Engineer: How does a nanobody hold on to a surface where exposed hydrophobic side chains lie among acidic groups and lysines? It has to cover the greasy parts without burying a charge that has no partner. The target is a TF-B3 domain-containing protein from Solanum.

Target sequence: MTTHSAHVQGHQMIKKTVTQFERSTKLLVLPFAIALEYVFRHLMKEMVQLVEKGNILCVQLWDVTDDNNHKNYENTYVVKMEPCEDYAIYCDDLFENCELSYGDEIEIYWDSNTNNFKFKLIN

Starting nanobody: EVQLVESGGGLVQAGGSLGLSCSASGLTFPSPLMGWYRQAPGKQREFVARILRQGVTRYADTVKGRFTISRDNAKNTVYLQMNSLKPEDTAVYYCSSVSGEREEYWGQGTLVTVSS

Backbone model:
């Protein structure tokens, strides 16, 4: 697992390098502590309870890599990875549209003002 | 140890139908993600369909409308119903299953041959 986080301009940012597993499955893994601290604390309690019980949470993800061409992906899901306590963001369209590959560095955060994920491909 | 066993492959005429199944043993919970891939002779393995534990599905463009993926969570079994088969669907079909955050298991494959 190569996930870590940092703060950028009032947002708690998740910084990670895409693994072979993530590229193959389209599951961007969020370690338990990262999911709790950087995503769930910003969500309504009902939404957190649903995903913790193994239900999916359907959200939007905005690719904001290009400031002049933001792209919205409505088919984005947060899922529990059982048997571990980790979670993942499943977004098949993101991988295809960004040509996201093993080794790419990305940044993800939950934007509480718009209630969606924001994503940037760094390289 | 997790083992995946595919079944249902065989010879079928173009325009026909065939159902595949794949059982995952060695898992104590429904797999978060299961899928089907295929590899024709001389070609790279390609994605066919995948399904989340909660029922969300995705299909390769080449099979949309003809193939249907489904699963039985209690049995950790994934199915692929293939209709309107074409000779270009001829391939070895592999099932896959995810366990935990980075373990992806593969079956040995089942051959599907579609004759014209």
């Amino acid at each position: 697992m190569t996930t870590h986080s940092a703060h950028v301009q009032g947002h708690q940012m998740i910084k990670k390098t895409v693994t072979q597993f993530e590229r193959s499955t389209k599951l961007l893994v969020l370690p338990f502590a990262i999911a709790l601290e950087y995503v769930f604390r910003h969500l309504m309690k009902e939404m957190v309870q649903l995903v913790e019980k193994g239900n999916i949470l359907c959200v939007q993800l905005w690719d904001v890599t290009d400031d002049n061409n933001h792209k919205n992906y409505e088919n984005t899901y947060v899922v529990k990875m059982e048997p571990c306590e980790d979670y993942a963001i499943y977004c098949d369209d993101l991988f295809e549209n960004c040509e996201l590959s093993y080794g790419d560095e990305i940044e993800i955060y939950w934007d509480s003002n718009t209630n969606n994920f924001k994503f940037k491909l760094i390289n | 140890e997790v083992q995946l066993v595919e079944s249902g492959g065989g010879l079928v005429q173009a325009g026909g139908s065939l159902g595949l199944s794949c059982s995952a043993s060695g898992l104590t919970f429904p797999s978060p993600l299961m899928g089907w891939y295929r590899q024709a002779p001389g070609k790279q393995r390609e994605f066919v369909a995948r399904i989340l534990r909660q029922g969300v599905t995705r299909y390769a463009d080449t099979v949309k409308g003809r193939f249907t993926i489904s699963r039985d969570n209690a049995k950790n079994t994934v199915y692929l119903q293939m209709n309107s088969l074409k000779p270009e669907d001829t391939a070895v079909y592999y099932c896959s299953s995810v366990s935990g955050e980075r373990e992806e298991y593969w079956g040995q494959g089942t051959l599907v041959t579609v004759s014209s």

Analyst: Both structures and outcomes are computed rather than measured, with each effect judged by comparing predicted interfaces. Numbering runs sequentially along each chain, without an antibody scheme. Each design modifies the template, meaning the best design so far.

Engineer: In the binder's CDR2, R53 hydrogen-bonds to the backbone of target K80. What does R53K do?

Analyst: It is predicted to be tolerated, and the template stays. The lysine trades that hydrogen bond for a salt bridge with target E82, while binder R102 pairs with target D86. The gains and the loss may roughly cancel.

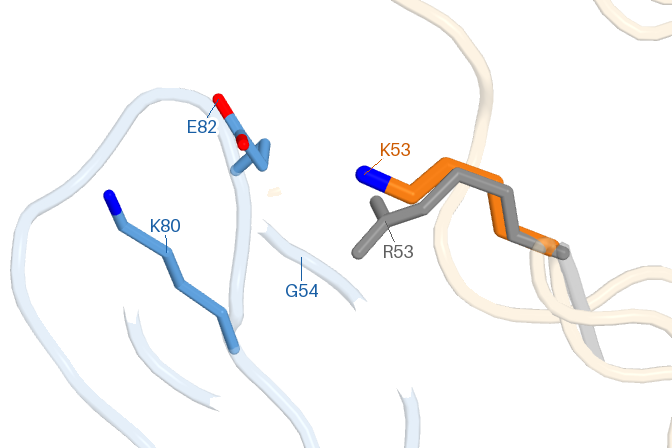
R53K beside target G54, K80 and E82, with the old side chain gray, the new one orange and target residues blue. Only one of the repeated predictions is pictured each time, with dashes for its possible hydrogen bonds; the description keeps to bonds found in a majority of the models.

Engineer: What about Q54E with E104L? Binder Q54 rests on target I56 and hydrogen-bonds to the G54 backbone, while E104, in CDR3, hydrogen-bonds to target S24.

Analyst: That design ranks worse, and the model cannot place it reliably. Leucine cannot keep the side-chain bond to S24, but the two substitutions' effects are not separable here.

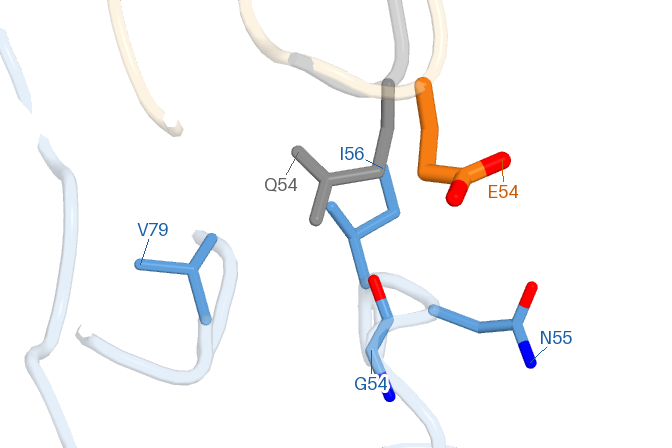
Q54E with target G54, N55, I56 and V79.

Engineer: Binder R58, in CDR2, forms salt bridges with target D92 and D93. How does R58K fare?

Analyst: Predicted affinity increases, making this the template. Lysine keeps both bridges and still lies against D92, and binder R102 gains a bridge to target D86. The shorter cation may fit this acidic helix more comfortably, though the local contacts do not explain the gain.

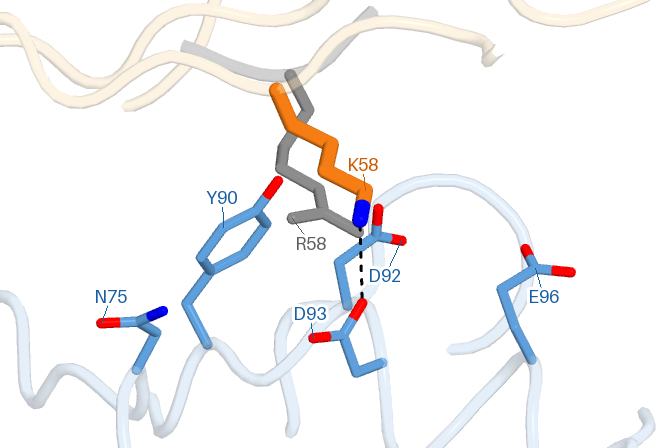
R58K among target N75, Y90, D92, D93 and E96.

Engineer: In CDR3, G100 only grazes the target stretch from M81 to C84. What happens with G100A?

Analyst: The ranking holds about level, so glycine stays. The added methyl meets target P83 and the binder shifts. Its Q54 moves its hydrogen bond from the backbone of target G54 to that of K80 and contacts V79, while binder V56 reaches target Y90. Repositioning seems to accommodate a methyl.

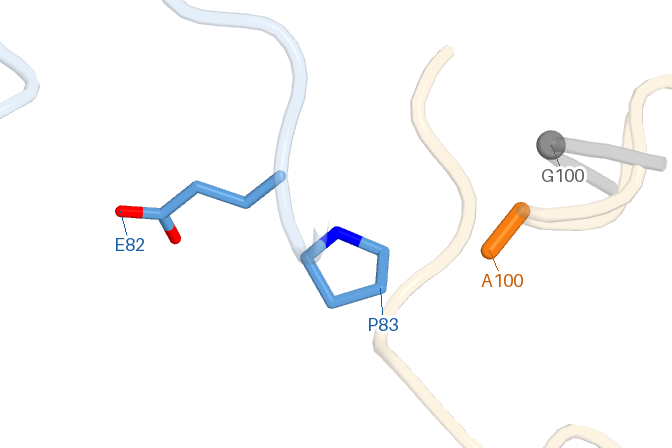
G100A near target E82 and P83, with the old binder overlaid on the new pose.

Engineer: And G100S, at that same lightly touching glycine?

Analyst: It is predicted to weaken binding. Serine only brushes target E82 and P83. Binder Q54 and V56 gain packing, but the hydrogen bonds from Q54 to target G54 and from binder E104 to target S24 disappear. The hydroxyl may disturb the fit without finding a partner.

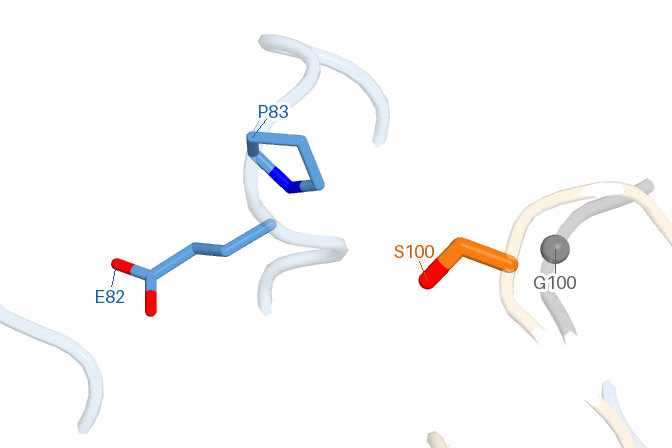
G100S near target E82 and P83, with the old binder overlaid on the new pose.

Engineer: Binder E104 lies against target F21 and T25, besides bonding to S24. What does E104S change?

Analyst: Predicted affinity is about the same, and the template keeps glutamate. Serine makes only faint contact with F21 and T25, while binder R53 gains a bond to the target G54 backbone and binder Q54 meets target N55. Either the S24 bond is worth little or these contacts compensate.

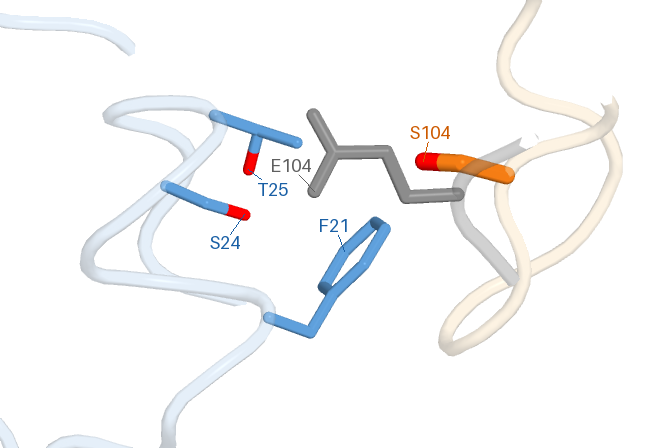
E104S beside target F21, S24 and T25.

Engineer: Back at binder G100, skimming target M81 to C84, how does G100L do?

Analyst: It is less likely to bind, by the model, and no dependable arrangement emerges. A branched side chain probably needs more room than this stretch of target leaves.

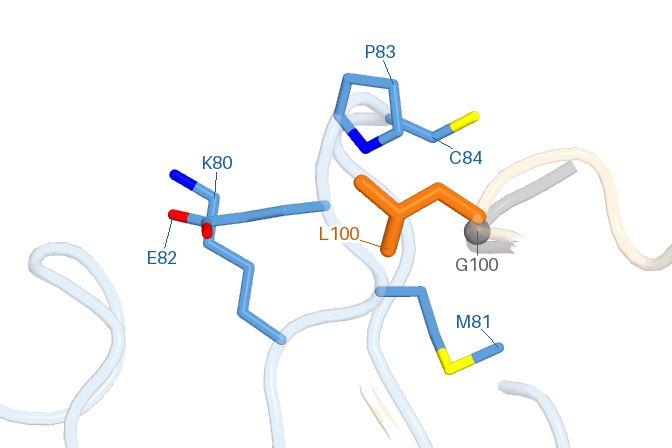
G100L overlaid on the earlier pose, with target K80 through C84.

Engineer: Suppose that glycine changes through G100H, while R53Y replaces the arginine bonded to the target K80 backbone.

Analyst: The pair is predicted to be severely damaging. The complex is too uncertain to read contacts from. Crowding by histidine would fit the leucine result, but the tyrosine may contribute too.

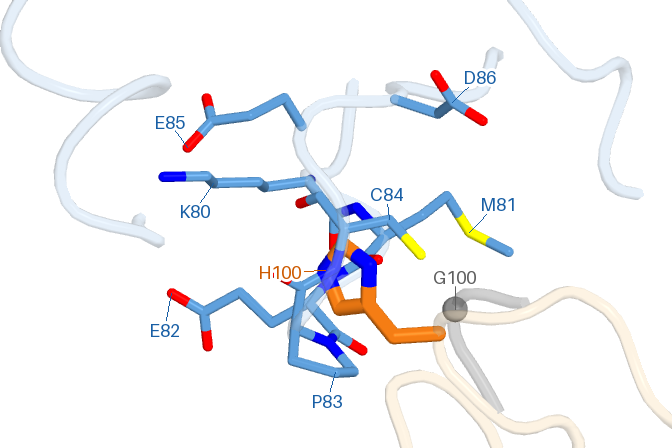
G100H overlaid on the earlier pose, with target K80 through D86.

Engineer: Binder S99 lightly touches target M81, as neighbouring G100 does. What comes of S99T with G100S?

Analyst: Predicted affinity decreases. Threonine just reaches target F21, and serine skims E82 and P83. Binder R53 and Q54 switch their backbone partners to target E82 and K80 respectively, and the bond to target S24 is lost. G100S is unfavorable alone, so threonine apparently fails to rescue it.

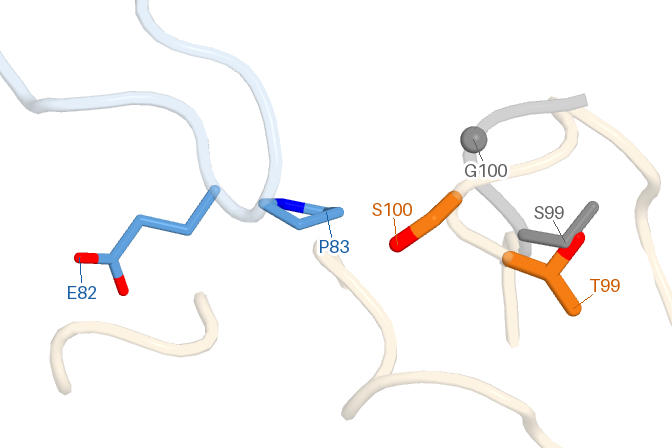
G100S and S99T near target E82 and P83, with the old binder overlaid on the new pose.

Engineer: In CDR1, P32 sits against target M81, while binder Q54 contacts target I56 and the G54 backbone. What about P32I with Q54E?

Analyst: Together they are predicted to be advantageous, and both enter the template. I32 reaches target L27 as well as M81. E54 keeps I56 but loses the backbone bond, and binder E101 gains contact with target P83. Fuller coverage of the hydrophobic strands is a plausible reason, although neither substitution is isolated.

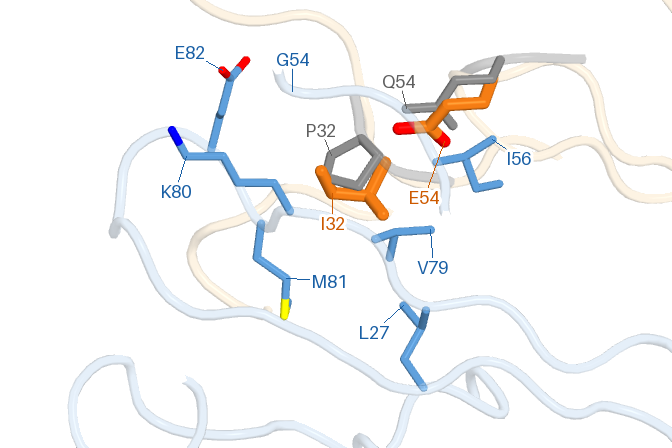
Q54E and P32I with target L27, G54, I56 and V79 through E82.

Engineer: In CDR2, R50 bridges to target D92 close to the like charge of K26, and binder V56 leans on target Y77. How do R50K and V56M fare together?

Analyst: They rank worse. K50 keeps the bridge, remains near K26 and adds a hydrogen bond to target Y90. M56 still meets Y77, and binder K58 picks up a bridge to D92 that the current template lacks. These contacts leave the decline unexplained.

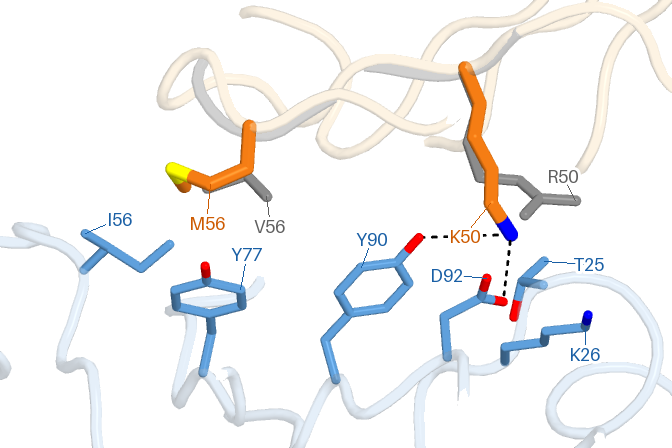
R50K and V56M with target T25, K26, I56, Y77, Y90 and D92.

Engineer: Binder F29, in CDR1, covers target E82 and P83, and binder R53 still bonds to the target K80 backbone. What follows from F29Y with R53Q?

Analyst: This design is more likely to bind, by the model, and becomes the template. Y29 keeps the same partners. Q53 gives up the backbone bond and settles on target I56, which binder E54 leaves, while binder L52 gains target I56, Y77 and V79. Closer seating of that leucine may explain the gain, but neither substitution can take sole credit.

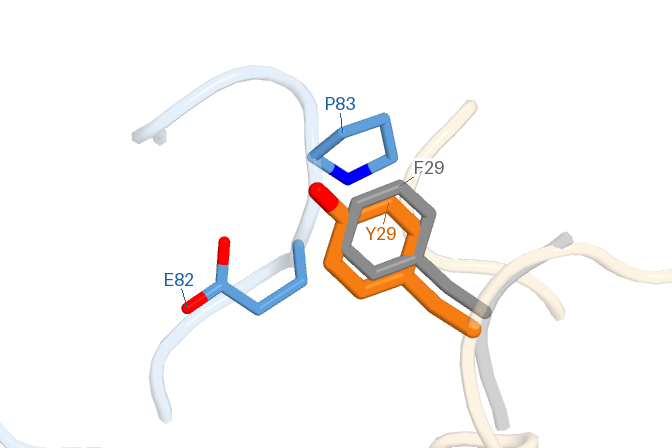
F29Y beside target E82 and P83.

Engineer: With binder Y29 lying over target E82 and P83, what does Y29K do?

Analyst: It is predicted to be damaging. Lysine contacts E82 and forms a salt bridge with it, but loses P83. An aromatic ring against proline seems worth more here than a charge pair that competes with water.

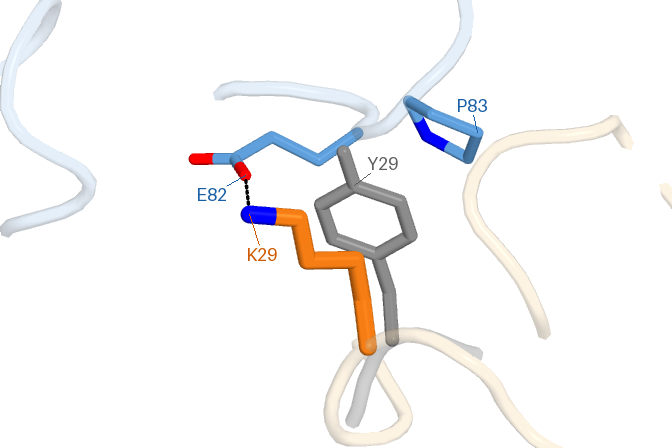
Y29K beside target E82 and P83.

Engineer: Take Y29F at that same site, along with R102Y. In CDR3, R102 touches target F21 and V29 and bridges to D86.

Analyst: The combination is predicted to weaken binding. F29 retains E82 and P83. Y102 keeps F21 and V29 and spreads to target M1, M81 and C84, with a hydrogen bond to D86 replacing the salt bridge. Despite the wider contact, losing the charge pair or the Y29 hydroxyl may cost more.

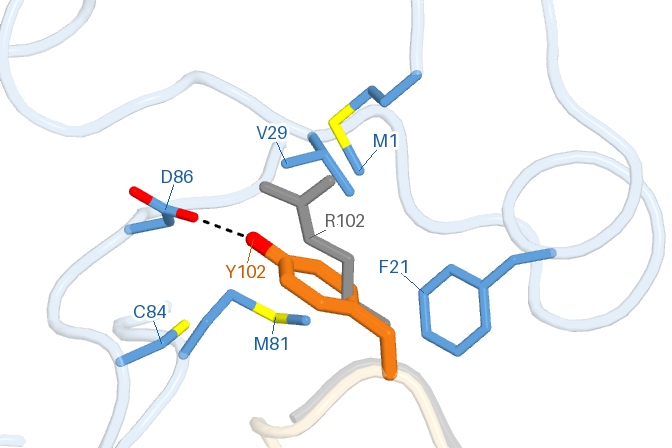
R102Y among target M1, F21, V29, M81, C84 and D86.

Engineer: What about G100S with E104R? The binder's glycine skims target M81, E82 and C84, and its glutamate contacts F21, S24 and T25.

Analyst: Predicted affinity decreases sharply, with no trustworthy placement of the binder. Serine is already unfavorable in an earlier template, and a longer, oppositely charged residue at 104 may compound the problem.

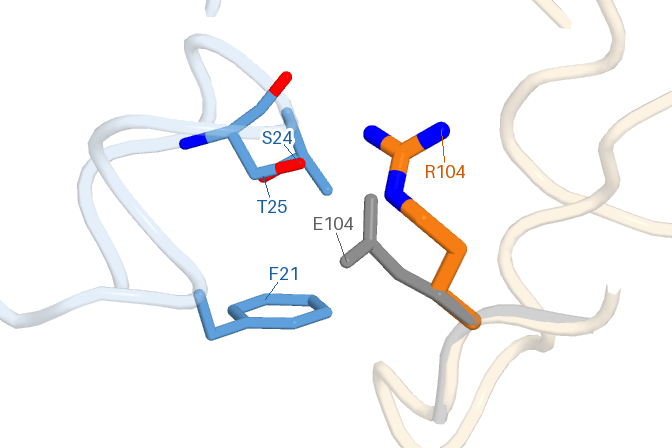
E104R overlaid on the earlier pose, with target F21, S24 and T25.

Engineer: Binder Q53 rests on target I56, while binder G55 has no consistent partner. How does Q53R with G55R compare?

Analyst: The pair is predicted to be tolerated, leaving the template unchanged. R53 touches target I56 and V79 and restores the K80 backbone bond, while binder L52 loses V79. R55 finds no lasting contact. This looks like an even exchange.

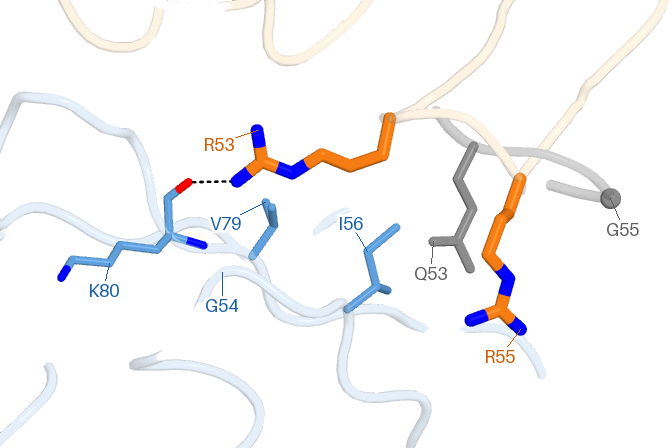
Q53R and G55R with target G54, I56, V79 and K80.

Engineer: Binder L52 nestles among target I56, Y77, V79 and Y90, and binder G100 still grazes target M81, E82 and C84. What do L52R and G100S do?

Analyst: That design ranks far worse, and its bound position is unresolved. Putting a charge into a hydrophobic cluster is probably costly, though the serine may share the blame.

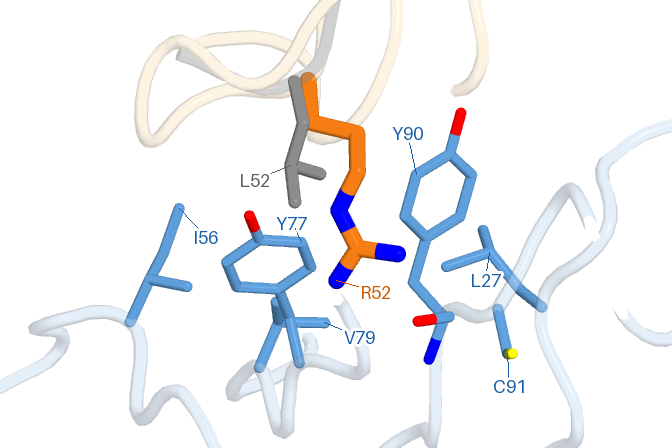
L52R overlaid on the earlier pose, with target L27, I56, Y77, V79, Y90 and C91.

Engineer: Which design comes out best overall?

Analyst: The one carrying F29Y, P32I, R53Q, Q54E and R58K. It ranks far better than the start, with moderate confidence in its predicted interface.

Final sequence: EVQLVESGGGLVQAGGSLGLSCSASGLTYPSILMGWYRQAPGKQREFVARILQEGVTKYADTVKGRFTISRDNAKNTVYLQMNSLKPEDTAVYYCSSVSGEREEYWGQGTLVTVSS

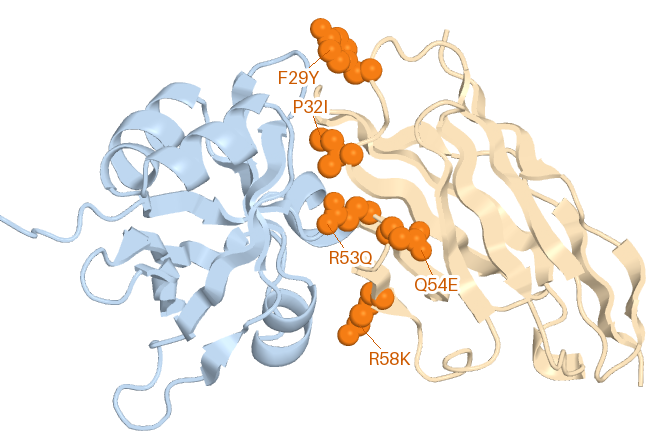
The whole final complex, with the target pale blue, the binder pale orange and side chains that differ from the start as orange spheres.

Engineer: So what does this target want from a binder?

Analyst: The predictions favor a hydrophobic centre, with binder L52 against target I56, Y77, V79 and Y90, and binder I32 against target L27 and M81. Binder L33, V56 and V98 extend that cover, and an aromatic residue at 29 suits target P83.

Around it, they favor cations facing the target's acids: binder R50 with D92, K58 with D93 and E96, and R102 with D86. Only lysine at 58 shows its predicted advantage in isolation, since the other retained substitutions arrive in pairs. Binder position 53 accepts several long polar side chains, and 104 accepts glutamate or serine.

The predictions argue against lysine at 29 and against anything tried beyond alanine at 100, where glycine suffices. Arginine at 52, tyrosine at 53 or 102, leucine or arginine at 104, and R50K with V56M also look unfavorable, though that evidence comes only from paired substitutions.